# Tuning a minibinder against a peptidase M48 domain-containing protein

The target was a peptidase M48 domain-containing protein from Pseudomonadota.

Target sequence: MKYLILIILLTLNLNAKAESVPEIADPKLNDVALAIYVEGEIVILYNPNFCNMLGPLVCKFFLAHEYGHINLGHVLTGTYSAQTDLEADCWAVKNAPLLHVQAAHQHFLKDGFMGNWPHGTGVKRAERMSYCSAF

Starting minibinder: DEFIRKKGGEVTPDERMLVRLLRRARKAYRKEKASRSPDSAKIARYERYLSQLRGILRARGFEIDEE

Structure prediction before any mutation:
């Protein structure tokens, strides 16, 4: 009993700190994912149709990009730019599982000079991932 | 005060969170619009969030009455 309670408390603490932000489906979202912050509350919206088209590994990378904005504080300041997008991509490269990063990199390379919405072309996005040194 | 009610079914924890966010965003939006020096970037951000949150909730069967 004593050790079971300790194990439960330890796992609860780890899970509570494991970036558990509600991820809520929005089929009308004009992006794959979007972090929203209002007065101490954060959610991530995602378009399930776009995620289905991308596949689960690439979709998870797009979610990790939003966690990058959250963890780097971009959502608190409302600061969104080419620089903060680069920082969020690099956060995702550094923190997401390798298979997700590899799948996303391959996806962006295949897009070539297409896919301008809203993060630039696939080639540019793949190039930003190469800047992260940890890639 | 905005009237927010789900037509049928139980309100899920995610939907409870969305309702809470909508109410907070509306309050923050009204406060910023009424301030002595309104920040147009904040206003635009809250307008976008309100539109997004209302759209999700309406698609999930909520009625959202405007004041």
């Amino acid at each position: 009993m004593k050790y079971l309670i300790l194990i439960i408390l330890l796992t609860l603490n780890l899970n509570a700190k494991a970036e558990s932000v509600p991820e809520i489906a929005d089929p009308k979202l004009n992006d794959v994912a979007l972090a929203i912050y209002v007065e101490g509350e954060i959610v991530i919206l995602y378009n399930p149709n776009f995620c289905n088209m991308l596949g689960p590994l690439v979709c998870k990378f797009f979610l990790a990009h939003e966690y990058g904005h959250i963890n780097l504080g971009h959502v608190l300041t409302g600061t969104y730019s080419a620089q903060t997008d680069l920082e969020a991509d690099c956060w995702a490269v550094k923190n997401a599982p390798l298979l997700h990063v590899q799948a996303a990199h391959q996806h962006f390379l295949k897009d070539g000079f297409m896919g301008n919405w809203p993060h630039g072309t696939g080639v540019k996005r793949a190039e930003r991932m190469s800047y992260c040194s940890a890639f | 005060d905005e009237f927010i009610r789900k037509k049928g079914g139980e309100v899920t924890p995610d939907e409870r969170m969305l309702v809470r966010l909508l109410r907070r965003a509306r309050k923050a939006y009204r406060k910023e619009k009424a301030s002595r020096s309104p920040d147009s970037a904040k206003i635009a951000r809250y307008e976008r969030y309100l539109s997004q949150l209302r759209g999700i909730l309406r698609a999930r069967g909520f009625e959202i009455d405007e004041e």

Every structure and effect on binding here was computed rather than measured, with each verdict reflecting how favorable the predicted interface looked.

## Variant 1: Leu21→Phe

Leu21, on the binder's first helix, rested against the target's Val38, Glu41 and Val43. Replacing it with phenylalanine was predicted to be highly unfavorable for binding, so the starting design remained the current lead.

The variant had no reliable placement on the target, leaving its contacts unknown. A rigid aromatic ring may have been too bulky for a patch that accommodated leucine.

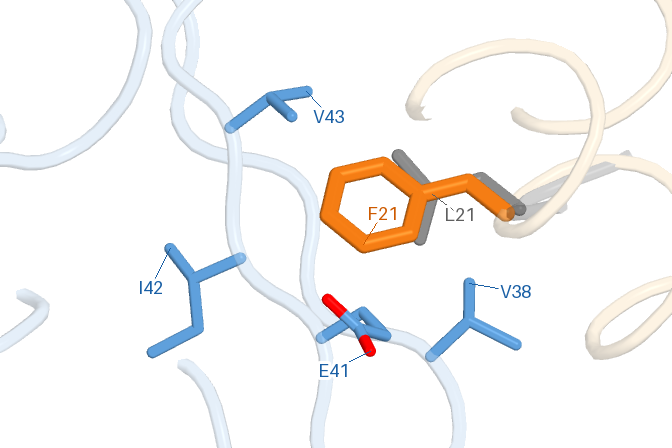
Leu21→Phe laid onto the earlier design's pose, with the old side chain in gray, the new one in orange, and target residues Val38, Glu41, Ile42 and Val43 in blue. In every panel, a dashed line is a polar contact in that particular model; the text follows the consensus of the predictions, so the two can differ.

## Variant 2: Arg20→Lys and Leu21→Ile

The binder was altered at two neighboring positions: Arg20, which formed a salt bridge with the target's Glu41, became lysine, and Leu21 became isoleucine. Its predicted grip was far looser than the current lead's.

No trustworthy complex emerged. Lysine keeps the charge but has less reach, while isoleucine keeps the size but branches closer to the backbone. Either difference could have mattered.

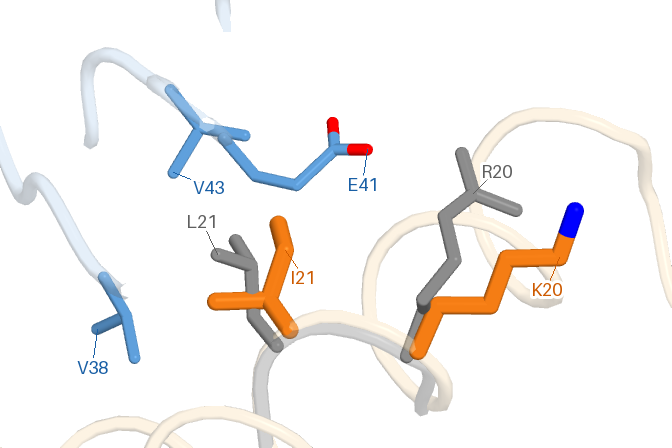
Arg20→Lys and Leu21→Ile laid onto the earlier pose, beside target Val38, Glu41 and Val43.

## Variant 3: Leu18→His and Ile56→Val

Leu18, on the binder's first helix, touched the target's Ile24, while Ile56, on its second helix, met the target's Asp26 and Leu45. With histidine at 18 and valine at 56, predicted recognition of the target was much poorer than in the current lead.

The binding geometry was uncertain. Polar histidine may have been a poor partner for an oily isoleucine, although its effect could not be separated from that of the valine.

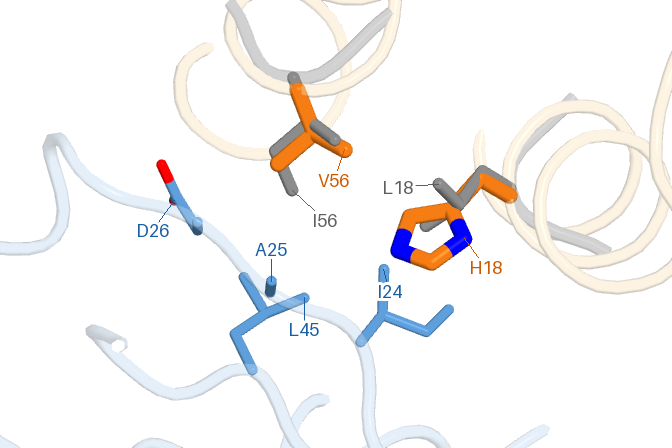
Leu18→His and Ile56→Val overlaid on the earlier pose, with target Ile24, Ala25, Asp26 and Leu45.

## Variant 4: Leu18→Met and Arg45→Tyr

Methionine replaced the binder's Leu18 beside target Ile24, and tyrosine replaced Arg45, a second-helix residue lying against target Gly78. This binder was expected to bind far less avidly than the current lead.

It could not be positioned with confidence. Both helices had changed where they met the target, so this variant alone could not locate the problem.

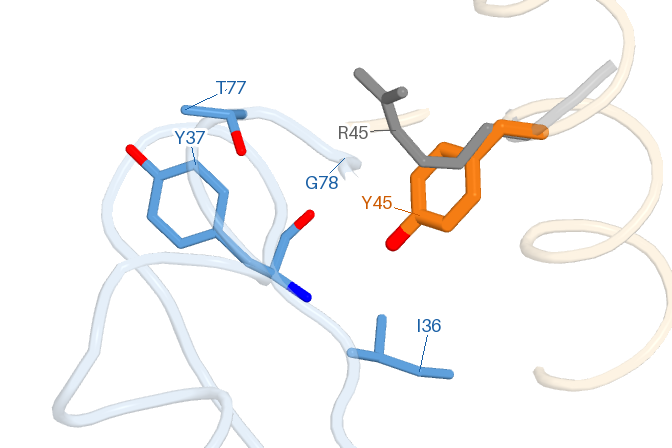
Arg45→Tyr laid onto the earlier pose, near target Ile36, Tyr37, Thr77 and Gly78.

## Variant 5: Arg45→Leu and Arg60→Leu

Two arginines on the binder's second helix became leucines: Arg45, which contacted target Gly78, and Arg60, which only grazed target Ile24 and Ala25. In the prediction, this rendered the binder much less potent at binding than the current lead.

No dependable pose was found. Losing positive charge might be costly against a site bearing several acidic residues, but neither mutation was tested alone.

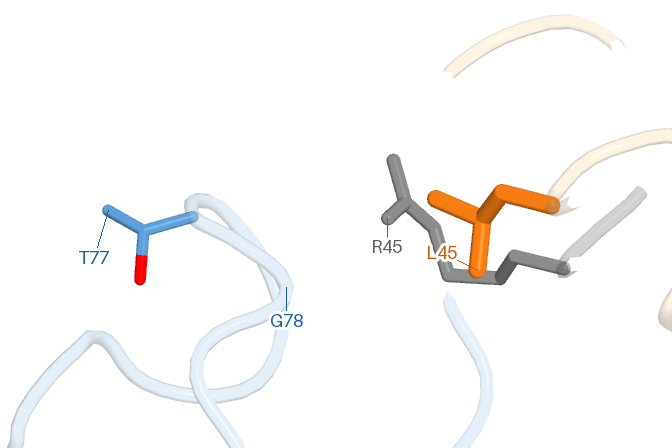
Arg45→Leu with target Thr77 and Gly78.

## Variant 6: Leu18→Gln and Leu21→Tyr

Glutamine replaced the binder's Leu18, next to target Ile24, and tyrosine replaced Leu21, next to target Val38, Glu41 and Val43. Checked in silico, the pair looked like a major downgrade from the current lead.

The complex was too uncertain to reveal new contacts. Both mutations brought polar groups to largely hydrophobic spots, where burying them without hydrogen-bond partners would probably be costly.

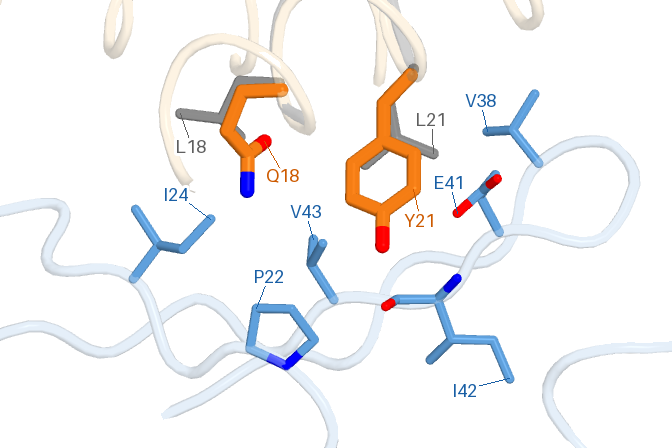
Leu18→Gln and Leu21→Tyr overlaid on the earlier pose, with target Pro22, Ile24, Val38, Glu41, Ile42 and Val43.

## Variant 7: Tyr46→Trp

Tyr46, on the binder's second helix, leaned against the target's Val38. Swapping it for tryptophan was computed to be unfavorable relative to the current lead, though less severely than the earlier mutations.

The binder's placement was again doubtful. Tryptophan preserved an aromatic surface, but its larger double ring may have fitted less well beside the valine.

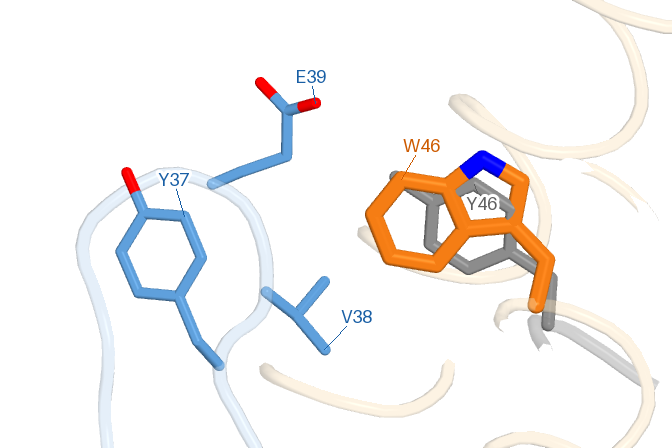
Tyr46→Trp with target Tyr37, Val38 and Glu39.

## Variant 8: Leu21→Arg

The binder was changed only at Leu21, putting arginine where leucine had met target Val38, Glu41 and Val43. Its modelled grip loosened sharply compared with the current lead's.

Arginine could in principle pair with that glutamate, but no credible pose supported the idea. Together with the phenylalanine result, this suggested that the target's valines suited a moderately sized, nonpolar neighbor.

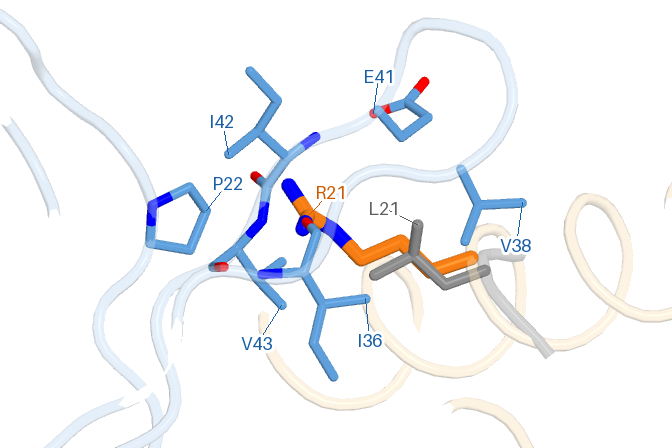
Leu21→Arg laid onto the earlier pose, among target Pro22, Ile36, Val38, Glu41, Ile42 and Val43.

## Variant 9: Leu18→Ile and Arg20→His

The binder's Leu18, which touched target Ile24, became isoleucine, and Arg20, salt-bridged to target Glu41, became histidine. Predicted recognition of the target fell far below that of the current lead.

The new contacts could not be established. Histidine is shorter than arginine and mostly uncharged at neutral pH, so it probably could not sustain the salt bridge. Isoleucine's different branching may also have contributed.

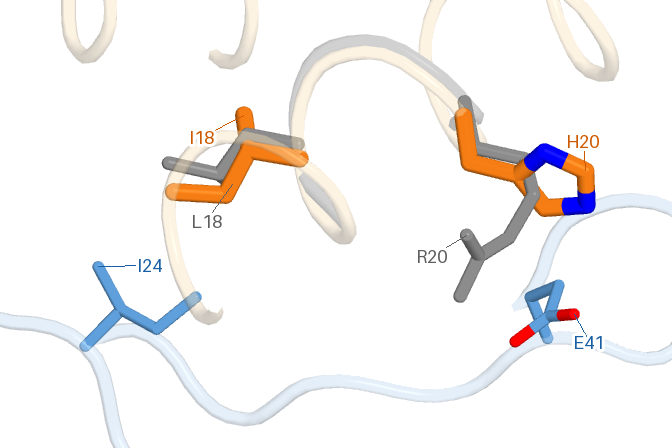
Leu18→Ile and Arg20→His overlaid on the earlier pose, with target Ile24 and Glu41.

## Variant 10: Leu18→Ser

Here the only mutation put a small, polar serine in place of the binder's Leu18, opposite target Ile24. The variant was expected to bind much less avidly than the current lead.

It found no convincing position on the target. Serine lacks most of leucine's hydrocarbon surface, so lost hydrophobic packing was a likely cause.

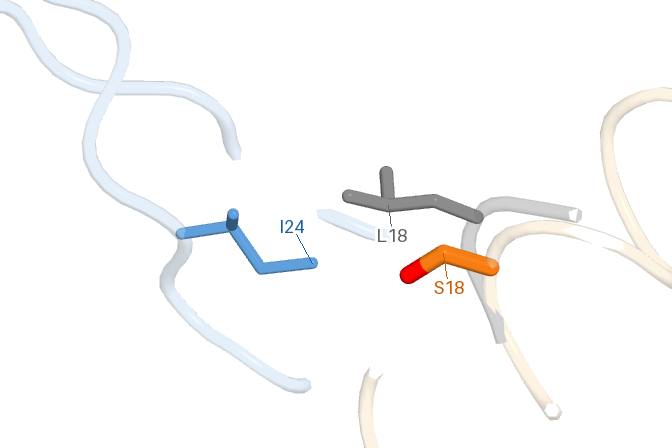
Leu18→Ser laid onto the earlier pose, beside target Ile24.

## Variant 11: Leu18→Met

Methionine again replaced the binder's Leu18 against target Ile24, this time with Arg45 intact. The mutation was predicted to render the binder far less potent at binding than the current lead.

The pose remained unresolved. Since methionine is also hydrophobic and similar in size, leucine's particular shape appeared to matter. This mutation could also have accounted for variant 4, leaving the effect of Arg45→Tyr unknown.

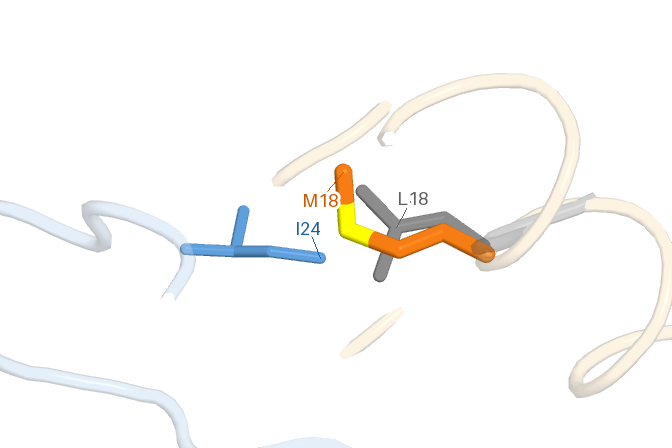
Leu18→Met laid onto the earlier pose, beside target Ile24.

## Variant 12: Arg24→Lys

Arg24, on the binder's first helix, hydrogen-bonded to the backbone of target Glu39 and lay against target Glu41, forming a salt bridge with it. Checked in silico, lysine here looked like an upgrade, and this variant became the current lead.

Lys24 kept those interactions and also nestled against Glu39. Its slimmer tip may have fitted more comfortably between the glutamates while supplying the same charge.

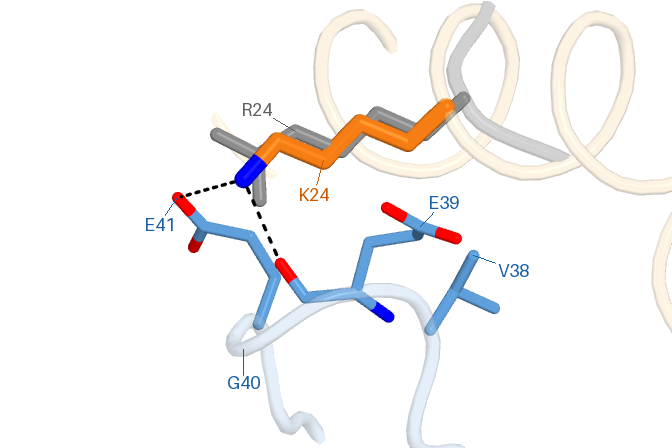
Arg24→Lys with target Val38, Glu39, Gly40 and Glu41.

## Variant 13: Tyr46→Lys

With Lys24 carried forward, the binder's Tyr46, which rested on target Val38, was changed to lysine. The predicted effect on binding was strongly unfavorable, and the current lead stayed in place.

Lys46 made no consistent contact with the target. Binder Ala28 gained contact with target Glu39, but binder Asp14 and Met17 lost their hold on target Ile24 and Val43, respectively, and Lys24 lost its backbone hydrogen bond. The tyrosine may therefore have helped seat the whole binder, a role that neither lysine nor tryptophan seemed to fill.

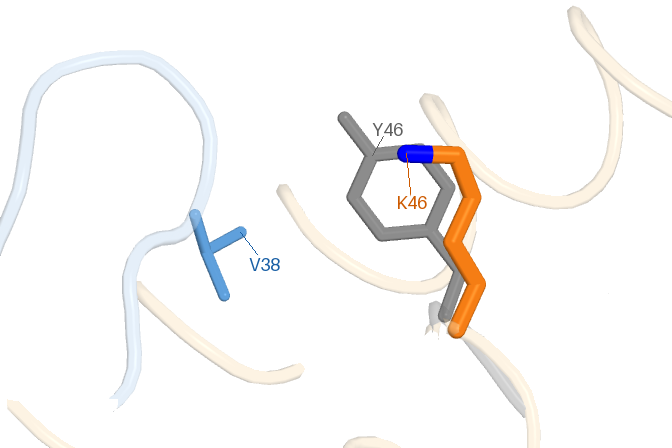
Tyr46→Lys with target Val38.

## Variant 14: Met17→Leu and Glu67→Gln

In the current lead, Met17 on the first helix touched target Val43, while Glu67 at the binder's tail had no stable contact. With leucine at 17 and glutamine at 67, the predicted grip tightened, and both mutations joined the current lead.

Leu17 reached the target's Pro22 and Glu41 as well as Val43, whereas Gln67 stayed unengaged. Binder Arg48 and Leu53 picked up target Leu34 and Ile36, respectively, though binder Ala25 lost target Val38. Broader packing by Leu17 was a plausible explanation, but removing the tail's acidic side chain could also have helped.

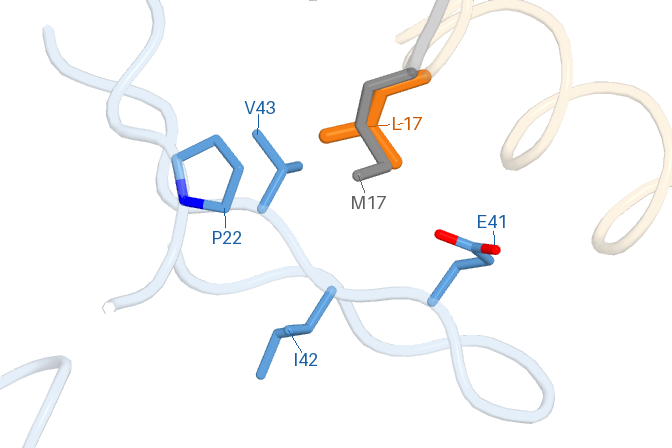
Met17→Leu with target Pro22, Glu41, Ile42 and Val43.

## Variant 15: Gln52→Ile and Ile56→Ala

On the binder's second helix, Gln52 now contacted target Leu29, and Ile56 lay against target Asp26 and Leu45. Changing them to isoleucine and alanine, respectively, rendered the binder more potent in its predicted binding, making this the current lead.

Ile52 only brushed the target's Asp26, Leu29, Leu34, Ile36 and Leu45, and Ala56 retained contact with Asp26. Binder Arg60 gained a hydrogen bond to the backbone of target Ala25, and the binder's own Ala25 regained target Val38. Meanwhile, binder Lys24 lost a contact with target Val38, as did Leu53 with target Ile36.

The local contacts did not explain the gain. A smaller residue at 56 might have let the helix settle differently, but neither mutation could be credited alone.

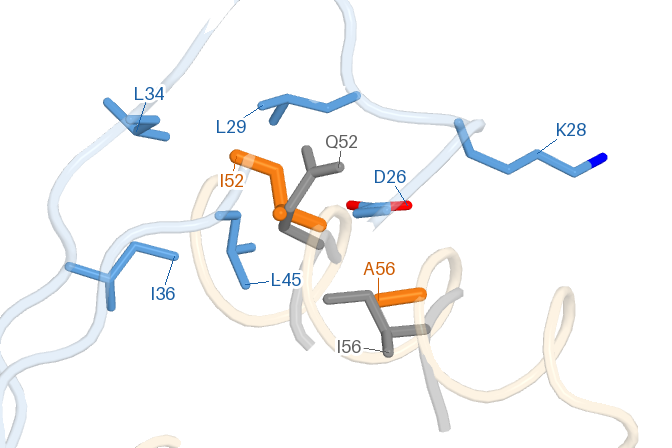
Gln52→Ile and Ile56→Ala with target Asp26, Lys28, Leu29, Leu34, Ile36 and Leu45.

## Variant 16: Arg45→Phe and Ile64→Val

Phenylalanine replaced the binder's Arg45 beside target Gly78, and valine replaced Ile64, a strand residue with no lasting target contact. In silico, this looked like a downgrade from the current lead.

Phe45 touched the target's Gly78 and Tyr80, while Val64 remained out of contact. Binder Leu17 and Lys24 gained packing against target Glu41 and Val38, respectively, and binder Tyr49 hydrogen-bonded to the backbone of target Ala25. However, binder Arg20 and Ala25 lost their packing against that same glutamate and valine. The added contacts apparently did not compensate, perhaps because arginine's charge was useful at 45.

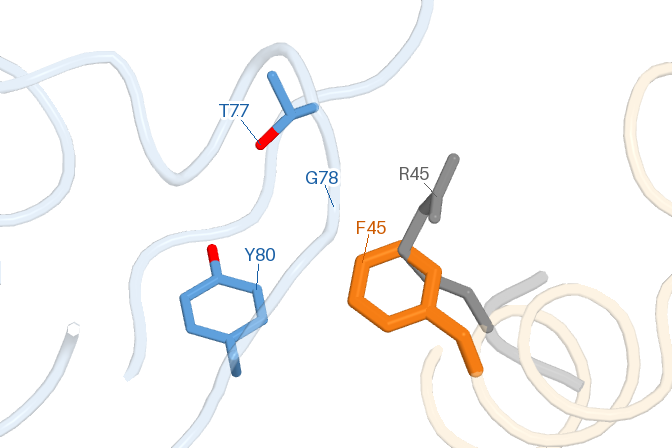
Arg45→Phe with target Thr77, Gly78 and Tyr80.

## Variant 17: Ala28→Gly and Ala56→Asn

The binder's Ala28, a first-helix residue that skimmed target Glu39, became glycine, and Ala56, against target Asp26, became asparagine. Computed recognition of the target was far poorer than in the current lead.

The binder shifted, with Asn56 hydrogen-bonding to the backbone of target Ala25. Binder Leu21 reached target Pro22, and Tyr46 touched and hydrogen-bonded to target Glu39. In exchange, binder Asp14, Leu17 and Arg20 lost their packing against target Ile24, Val43 and Glu41, respectively. Asparagine may have pulled the binder out of register, or flexible glycine may have weakened the first helix.

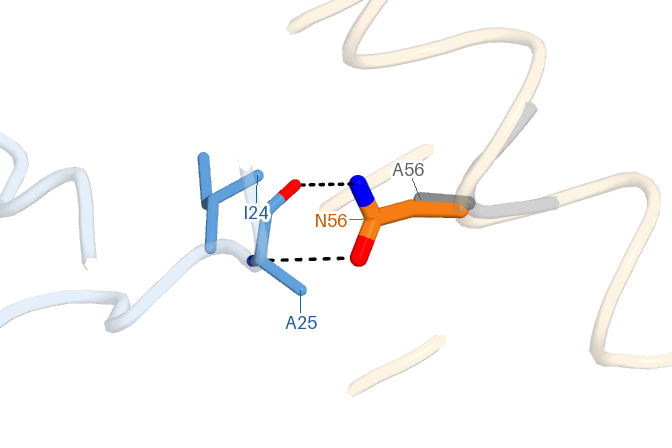
Ala56→Asn with target Ile24 and Ala25, with the old binder laid onto the new pose.

## Variant 18: Arg26→Tyr and Phe62→Val

Neither Arg26, on the binder's first helix, nor Phe62, on a strand near its tail, consistently touched the target. With tyrosine at 26 and valine at 62, the binder was expected to bind about as avidly as the current lead, which was retained.

Neither new residue engaged the target, which probably explained the tolerance. Elsewhere, binder Lys24 and Leu53 regained target Val38 and Ile36, respectively, while binder Arg20 lost its packing against target Glu41.

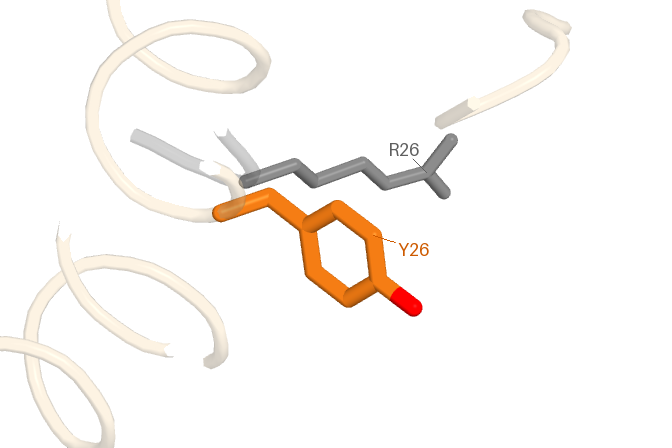
Arg26→Tyr, with no target residue close enough to be drawn.

## The final design

The best design was variant 15, carrying Met17→Leu, Arg24→Lys, Gln52→Ile, Ile56→Ala and Glu67→Gln. It was predicted to bind far better than the starting design, and its interface was modelled with confidence.

Final sequence: DEFIRKKGGEVTPDERLLVRLLRKARKAYRKEKASRSPDSAKIARYERYLSILRGALRARGFEIDEQ

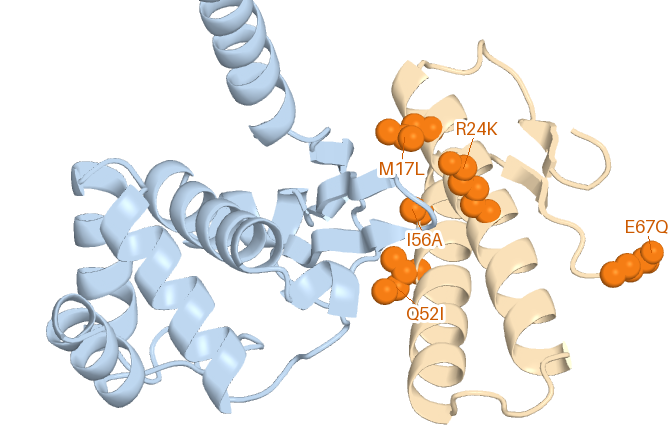
The whole final complex, with the target in pale blue, the binder in pale orange, and side chains that differ from the start as orange spheres.

## What this target wants from a binder

The predictions favored well-fitted hydrophobic side chains over the target's strands. Binder Leu18 covered target Ile24, Leu21 covered target Val38, Glu41 and Val43, and Leu17 met target Pro22, Ile24 and Val43. From the second helix, Tyr46 and the never-mutated Tyr49 both rested on target Val38, with Tyr49 also reaching target Ile36.

Beside that patch, they favored positive charge: binder Arg20 and Lys24 formed salt bridges with target Glu41, and Lys24 also hydrogen-bonded to the backbone of target Glu39. Lysine at 24 was the only gain traced to a single mutation. Leu17 arrived with Gln67, and the small Ala56, facing target Asp26, arrived with Ile52.

The predictions argued most clearly against replacing the binder's Leu18, Leu21 or Tyr46, even with other hydrophobic residues. Removing Arg20 or Arg45, or introducing Gly28 or Asn56, also looked risky, though that evidence came only from paired mutations. Overall, they favored preserving the central leucines and tyrosine while refining the side chains around them.